The starting design is a nanobody that sits against a bacterial head-tail adaptor protein, meeting it mainly through CDR2 and CDR3. The structures are predicted, and every verdict on binding is computed from their interfaces rather than measured.

Target: MIRKKAQTYNDGTLKIYSVGNVSAPGDMPKDGLTLKETLRYHERTVGNQRYYVAMQAGAKVDAVLRCPLRRDVSAQDVAIPNDGKQYRITRVQYPEDAEPPSMDLTLERVTQNYELA

Starting nanobody: EVQLVESGGGLVQPGGSLRLSCAASGFTISDYNMSWVRQAPGKGLEWVAVIMPIDGETDYVDSVKGRFTISRDNAKKSLYLQMNSLRAEDTAVYYCARIAKGGLAYYLEAIDVRGQGTLVTVSS

Predicted complex (target, then binder):
């Protein structure tokens, strides 16, 4: 008998932010981060490409994190996992066989940090 | 007290096989991303393989894919690296490593515990 494998999210806590204008009235426009979700996560493999070496060459994928499904997370959002570093979410995928319902977030390290609101 | 102790290194001819072991104490090995990393003579540290905690997904640097297998035995509190078809370029000190909780598995900077290393020499 094959036991159904429950998805867990025990690797850490992820804060997900929208990117938007945080300038004070009258100041020059600048983008900053407004918190929208705090979720636990489980890290998934990235696949055959080894991003340690690829990071030295400017590769686009730093991590794939699996989280509980949330409808308000999009590919333009910024995620901060437990390491405190900012990553742009470049892709949101929905694995069909995950239970409970989950989403996979593909992360790319930002080149310049945004301001937190 | 958290400790990792590697063993199983040695001298082996090209094309040979070797199995490295890592005894873990002071923590539950299946709760962490666990990794093998290596340092060749005169070189920096290189990530080799990872096994992830929940479903035991594994991943490898391209240069060892198909030749090396990472595994763990939770009852024995041990991590293993089976190395087949060894090449001279695999000569290095191999370290067993634990990735800090919440650290990203592919980042060497996320290692919070590392053993003393075991030397693997691949030479005719």
């Amino acid at each position: 008998m094959i036991r159904k494998k429950a998805q867990t999210y025990n690797d850490g806590t992820l804060k997900i932010y929208s990117v938007g204008n945080v300038s004070a009235p009258g100041d020059m426009p600048k983008d900053g981060l407004t918190l929208k979700e705090t979720l636990r996560y489980h890290e998934r493999t990235v696949g055959n490409q080894r991003y340690y070496v690829a990071m030295q060459a400017g590769a686009k994928v730093d991590a794939v994190l699996r989280c509980p499904l949330r409808r308000d997370v999009s590919a333009q959002d910024v995620a901060i996992p437990n390491d405190g570093k900012q990553y742009r979410i470049t892709r949101v995928q929905y694995p069909e066989d995950a239970e409970p319902p989950s989403m996979d977030l593909t992360l790319e390290r930002v080149t310049q940090n945004y301001e937190l609101a | 007290e958290v400790q990792l102790v590697e063993s199983g290194g040695g001298l082996v001819q090209p094309g040979g096989s070797l199995r490295l072991s890592c005894a873990a104490s002071g923590f539950t090995i299946s709760d962490y991303n666990m990794s093998w990393v290596r340092q060749a003579p005169g070189k920096g540290l290189e990530w080799v393989a990872v096994i992830m905690p929940i479903d035991g997904e594994t991943d490898y640097v391209d240069s060892v894919k198909g030749r090396f297998t990472i595994s763990r035995d939770n009852a024995k509190k041990s991590l293993y690296l089976q190395m087949n078809s060894l090449r001279a370029e695999d000569t290095a000190v191999y370290y067993c490593a634990r990735i800090a909780k919440g650290g990203l598995a592919y980042y060497l900077e996320a290692i919070d515990v590392r053993g003393q290393g075991t030397l693997v020499t691949v030479s005719s």

Numbering runs sequentially along each chain, with no antibody scheme. In CDR2, M52 lies across the target's E43, R44 and T45, E57 forms a salt bridge with R44 and a hydrogen bond to the T45 backbone, and D59 rests on T45. Framework residue K65 hydrogen-bonds to target N48.

In CDR3, L104 leans on the target's strand residues A63 and Y87, and the A105 backbone bonds to target E43. Further along, Y106 engages target V46, Y107 hydrogen-bonds to target D62, and E109 pairs with target K85. All substitutions are in the nanobody, each made on the best design so far.

Think of the first mutant, L108V, as a predicted downgrade from the start. L108, in CDR3, has no stable contact with the target, yet with valine there the complex cannot be modelled with confidence. A beta-branched residue may alter the loop's shape, but the contacts offer no explanation.

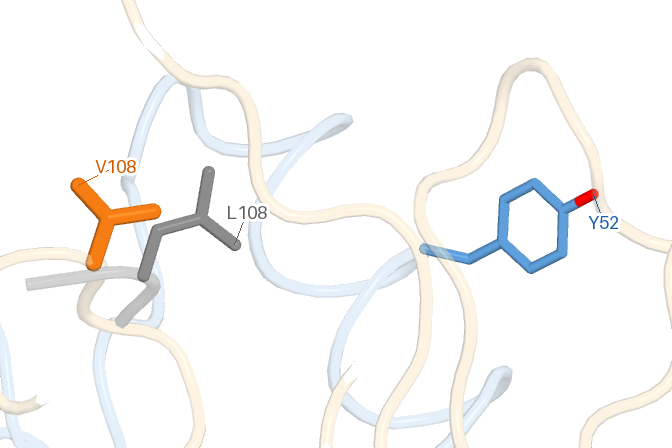
L108V with target Y52, showing the old side chain in gray, the new one in orange and the target in blue. In every panel, a dashed line is a polar contact in that particular model; only those that persist from model to model count as bonds in the text.

The E109Q mutant should bind less tightly than the starting design. Glutamine keeps the size of this CDR3 glutamate but lacks the charge that pairs with K85 in a target loop, and no reliable binding mode emerges. That suggests the charge itself matters.

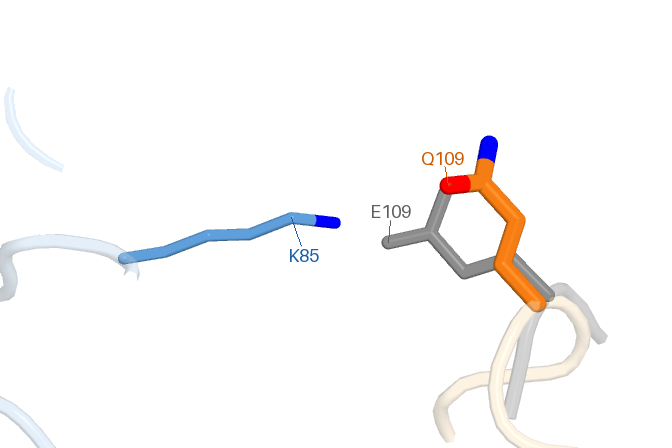
E109Q laid onto the earlier design's pose, with target K85.

I'd call E109Y a loser for predicted binding. An aromatic ring can lie along a lysine, but it cannot form the salt bridge with target K85, and the nanobody's placement is again uncertain. Both neutral replacements point to a need for the acid.

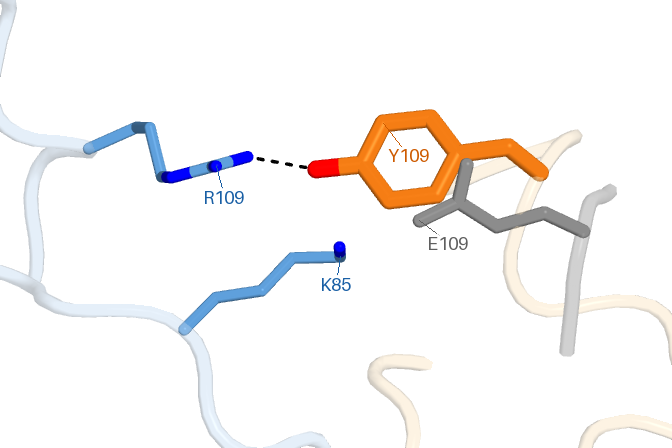
E109Y with target residues K85 and R109.

Set against the starting design, A110G comes out inferior in modelled binding. This CDR3 alanine makes no consistent contact, and the glycine mutant has no dependable docking. Glycine may leave the loop too flexible, though nothing at the interface shows this.

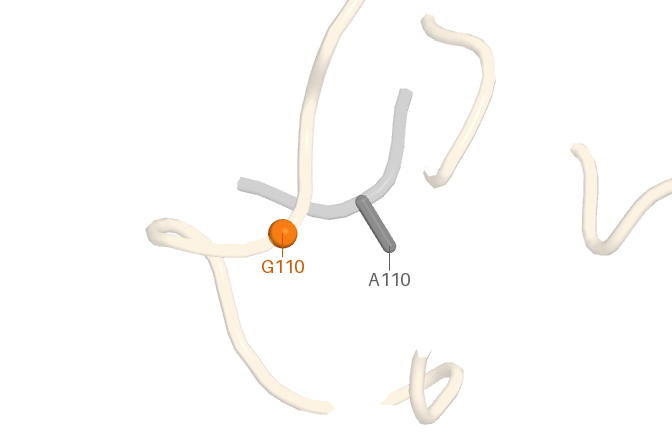
A110G, with no target residue close enough to be drawn.

With A105E in place, the nanobody is predicted to underperform the start. A105 bonds to target E43 through its backbone, which glutamate could in principle also do, but the mutant finds no convincing position. A plausible cause is repulsion between the new carboxylate and that of E43.

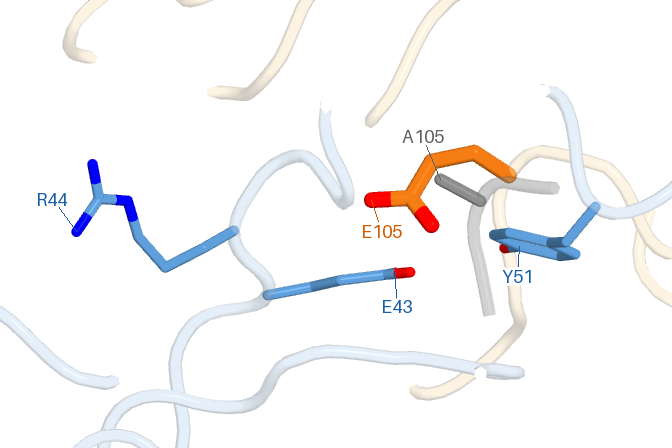
A105E laid onto the earlier design's pose, with target E43, R44 and Y51.

If the nanobody takes Y106N, its complex is expected to form less readily. The CDR3 tyrosine both lies against target V46 and hydrogen-bonds to its backbone. Asparagine is polar but probably too short to do the same, and its model is too uncertain to read contacts from.

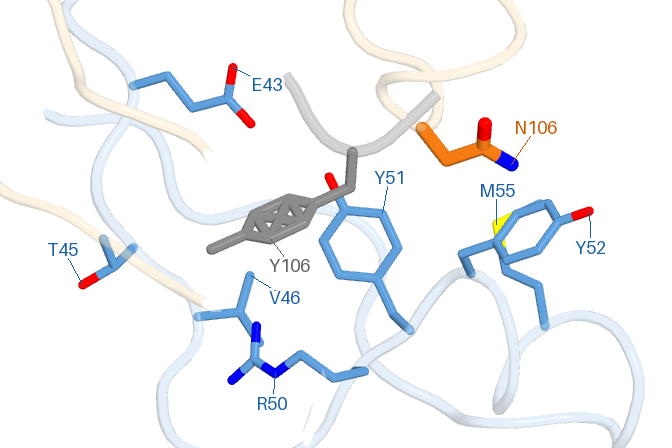
Y106N laid onto the earlier design's pose, with target residues including T45, V46 and Y51.

Y106L is best read as a downgrade to computed binding. Leucine could offer target V46 a hydrophobic surface, but its side chain cannot hydrogen-bond, and no trustworthy complex results. Nonpolar bulk alone seems insufficient here.

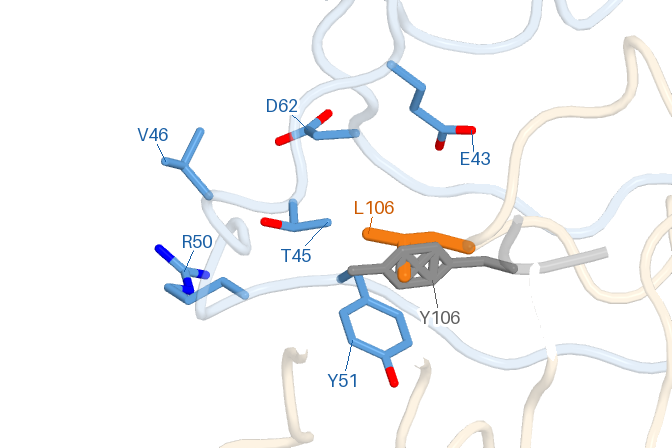
Y106L with target residues including T45, V46 and D62.

The K101G mutant should hold the target less tightly than the start does. K101, in CDR3, only grazes target N10, so the lost contact hardly explains why the docking becomes uncertain. As at position 110, glycine may loosen the loop.

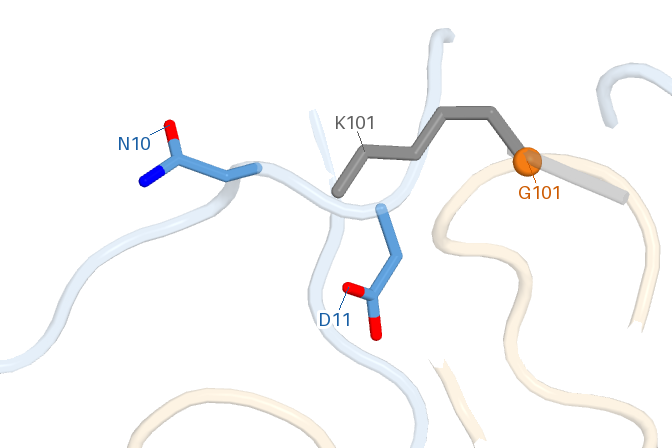
K101G laid onto the earlier design's pose, with target N10 and D11.

I'd count L104R as a loss for predicted binding. Leucine nestles against A63 and Y87 on the target's strands, whereas the arginine mutant cannot be placed reliably. A long, charged side chain is presumably a poor match for that nonpolar patch.

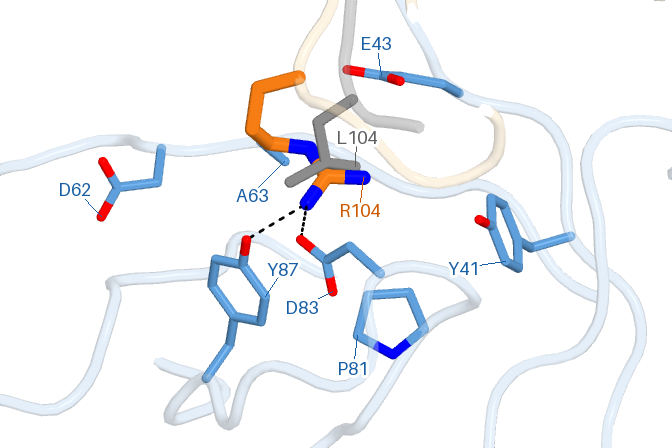
L104R with target residues including E43, A63 and Y87.

Compared with the start, L104T also proves inferior in computed binding. Threonine is shorter and more polar than leucine, so it probably covers target A63 and Y87 poorly, and the model settles on no clear arrangement. The starting design remains the best design so far.

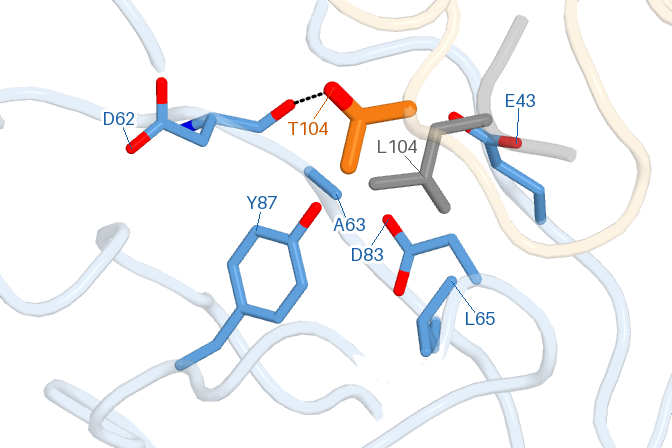
L104T with target residues including A63, L65 and Y87.

With I54P in place, the nanobody is predicted to outperform the start. The CDR2 isoleucine has no lasting contact, and proline merely brushes target H42. Elsewhere, the nanobody's D55 gains a salt bridge with target K5 and its Y107 settles against target Y87, while E57 loses its bond to the target's T45 backbone. Proline restricts the main chain, so it may help by shaping CDR2 and presenting the neighbouring aspartate. I54P is carried forward.

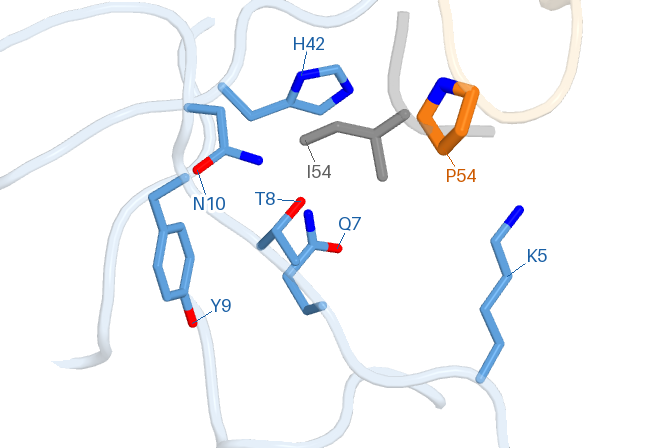
I54P with target residues including K5 and H42.

If that design also takes N33K, its complex is expected to form far more readily. N33, in CDR1, hardly reaches target E43. Lysine lies along E43 and forms salt bridges with both it and D11, acidic residues on the target's strands, so added reach and positive charge are the likely reasons. The nanobody's E57 regains its bond to the T45 backbone, though M52 leaves target R44 and D55 parts from target K5. N33K + I54P becomes the best design so far.

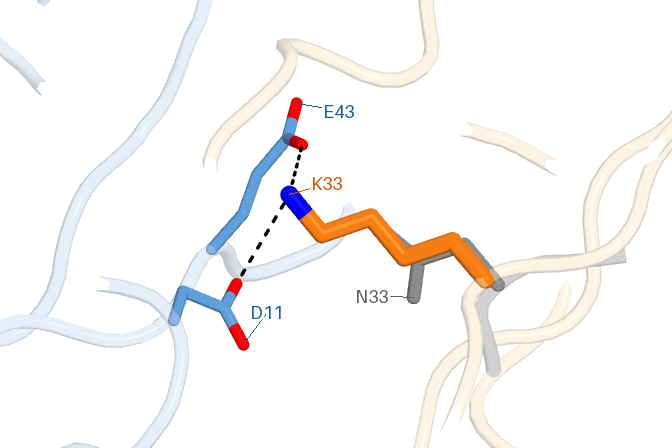
N33K with target D11 and E43.

Think of L104H as a large predicted downgrade from that design. Leucine here contacts target E43 as well as A63 and Y87, while histidine leaves the binding mode unresolved. Like arginine and threonine, it is more polar than leucine, which fits the idea that this patch prefers a hydrophobic partner.

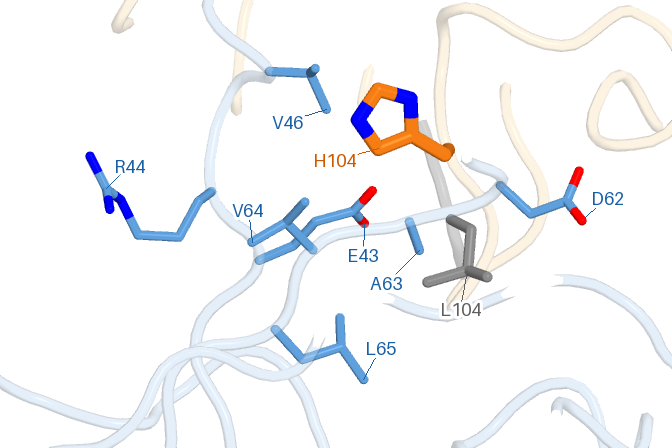
L104H with target residues including E43, A63 and L65.

The D59F mutant should bind much less tightly than the best design so far. The CDR2 aspartate rests against T45 in the target's loop, and with phenylalanine there is no credible docking. The ring may be too bulky or too nonpolar beside that loop, though the modest original contact does not account for so large a drop.

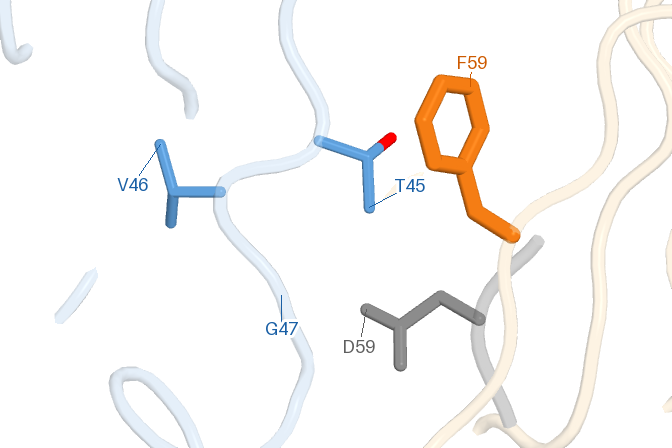
D59F with target T45, V46 and G47.

I'd call Y106F a heavy loser for predicted binding. The ring still lies on target V46, but without the hydroxyl its hydrogen bond to the V46 backbone disappears. The nanobody's E57 also loses its packing against target R44 and its bond to the T45 backbone. D59 picks up a bond to the target's V46 backbone and E109 presses against target K85, apparently without making up the difference. Since only the hydroxyl is removed, this is the cleanest evidence that it matters.

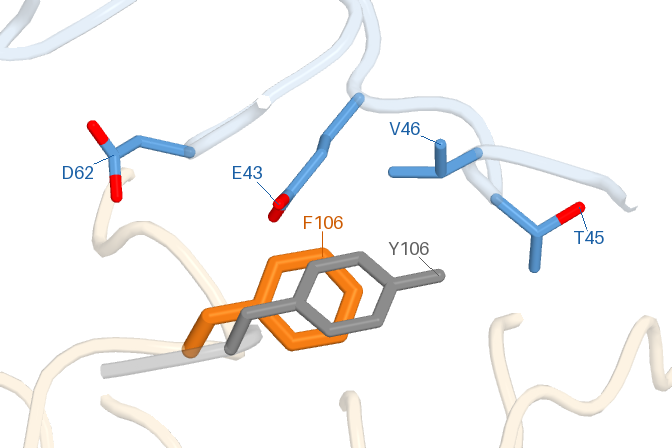
Y106F with target E43, T45, V46 and D62.

Set against the best design so far, Y107D comes out superior in modelled binding. The CDR3 tyrosine hydrogen-bonds to target D62 and lies against D62 and Y87. Aspartate trades all this for a salt bridge with target K85, despite sitting near the like charge of target D83. The nanobody's G102 gains a backbone-to-backbone bond with D83, and D55 recovers its bridge to target K5. Some packing goes, as M52, E57 and L104 ease away from target T45, R44 and A63 respectively. The new polar contacts seem to outweigh those costs, and Y107D is kept.

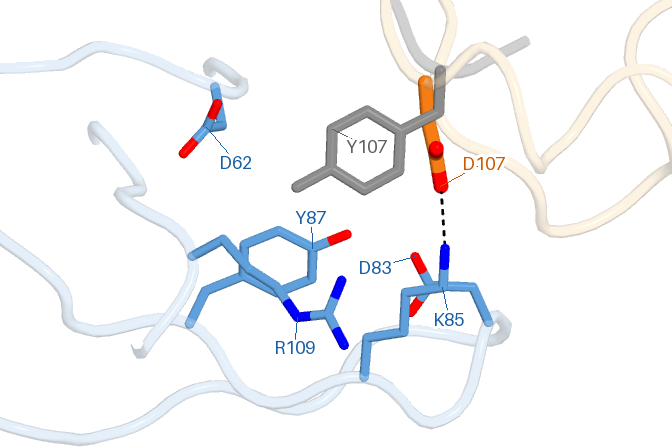
Y107D with target residues including D62, D83, K85 and Y87.

With A105K in place, the nanobody is predicted to fall far short of N33K + I54P + Y107D. Locally the lysine looks comfortable: it keeps the backbone bond to target E43, adds a bond to E43's own backbone and lies against it. But the whole nanobody shifts. Its D59 bonds to target T45 and its own D62 engages target N48, while K33 loses its bridge to target D11, M52 leaves target E43 and D55 loses its bridge to target K5. With glutamate also unfavourable here, side-chain size looks a likelier problem than the sign of the charge.

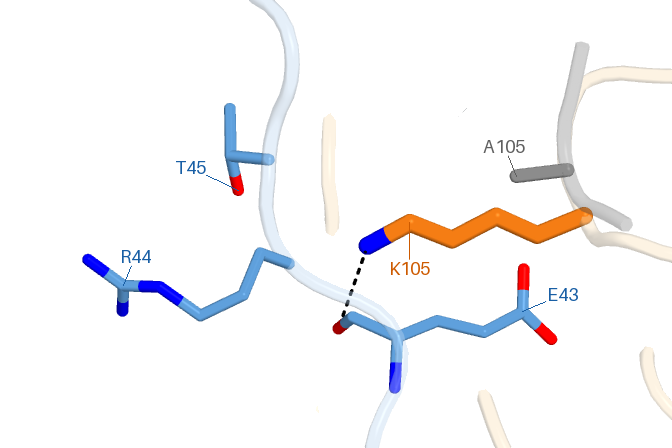
A105K with target E43, R44 and T45.

If the best design so far takes Y106S, its complex is expected to form less readily. Serine gives up both the packing and the hydrogen bond at target V46 and only skims target D62. The nanobody's D59 bonds to the V46 backbone instead, but E57 loses a hydrogen bond to target T45 and G102 loses its link to target D83. A hydroxyl apparently needs the tyrosine ring to carry it far enough.

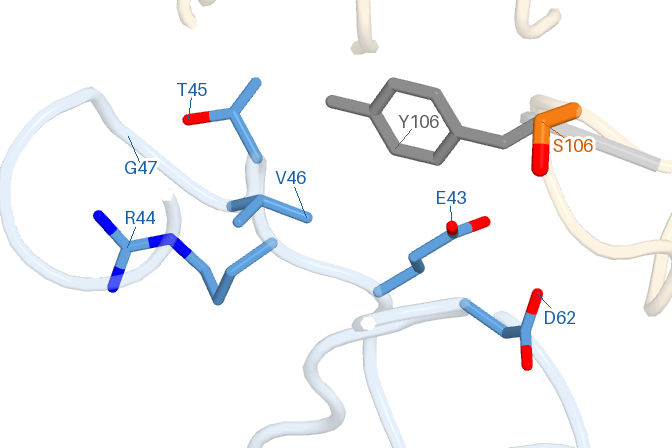
Y106S with target residues including T45, V46 and D62.

The best design overall is N33K + I54P + Y107D, which has a confidently modelled interface and is predicted to bind far better than the start.

Final nanobody: EVQLVESGGGLVQPGGSLRLSCAASGFTISDYKMSWVRQAPGKGLEWVAVIMPPDGETDYVDSVKGRFTISRDNAKKSLYLQMNSLRAEDTAVYYCARIAKGGLAYDLEAIDVRGQGTLVTVSS

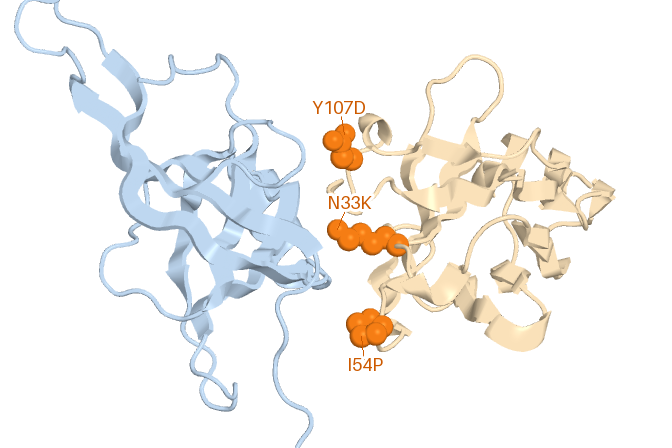
The whole final complex, with the target in pale blue, the nanobody in pale orange and the side chains that differ from the start as orange spheres.

Against this target, the predictions favor complementary charges around a close fit to its E43 to G47 segment. They reward a lysine at nanobody position 33, reaching target D11 and E43, and acids at 107 and 109, facing target K85. In CDR2, proline at 54 is preferred to isoleucine, probably for loop shape, and aspartate at 59 lies on target T45 and bonds to the G47 backbone. M52, D55 and E57 meet target E43, K5 and R44 respectively, although no mutant tests them directly.

In CDR3, the models favor a hydrophobic leucine at 104 against target E43 and Y87, a small alanine at 105 with its backbone bonded to E43, and a tyrosine at 106 offering both ring and hydroxyl to target V46. They disfavor polar or charged residues at 104, long charged ones at 105, a neutral residue at 109 and phenylalanine at 59. They also argue against glycine at 101 or 110 and valine at 108, where side chains with little or no target contact may still hold the loop in shape.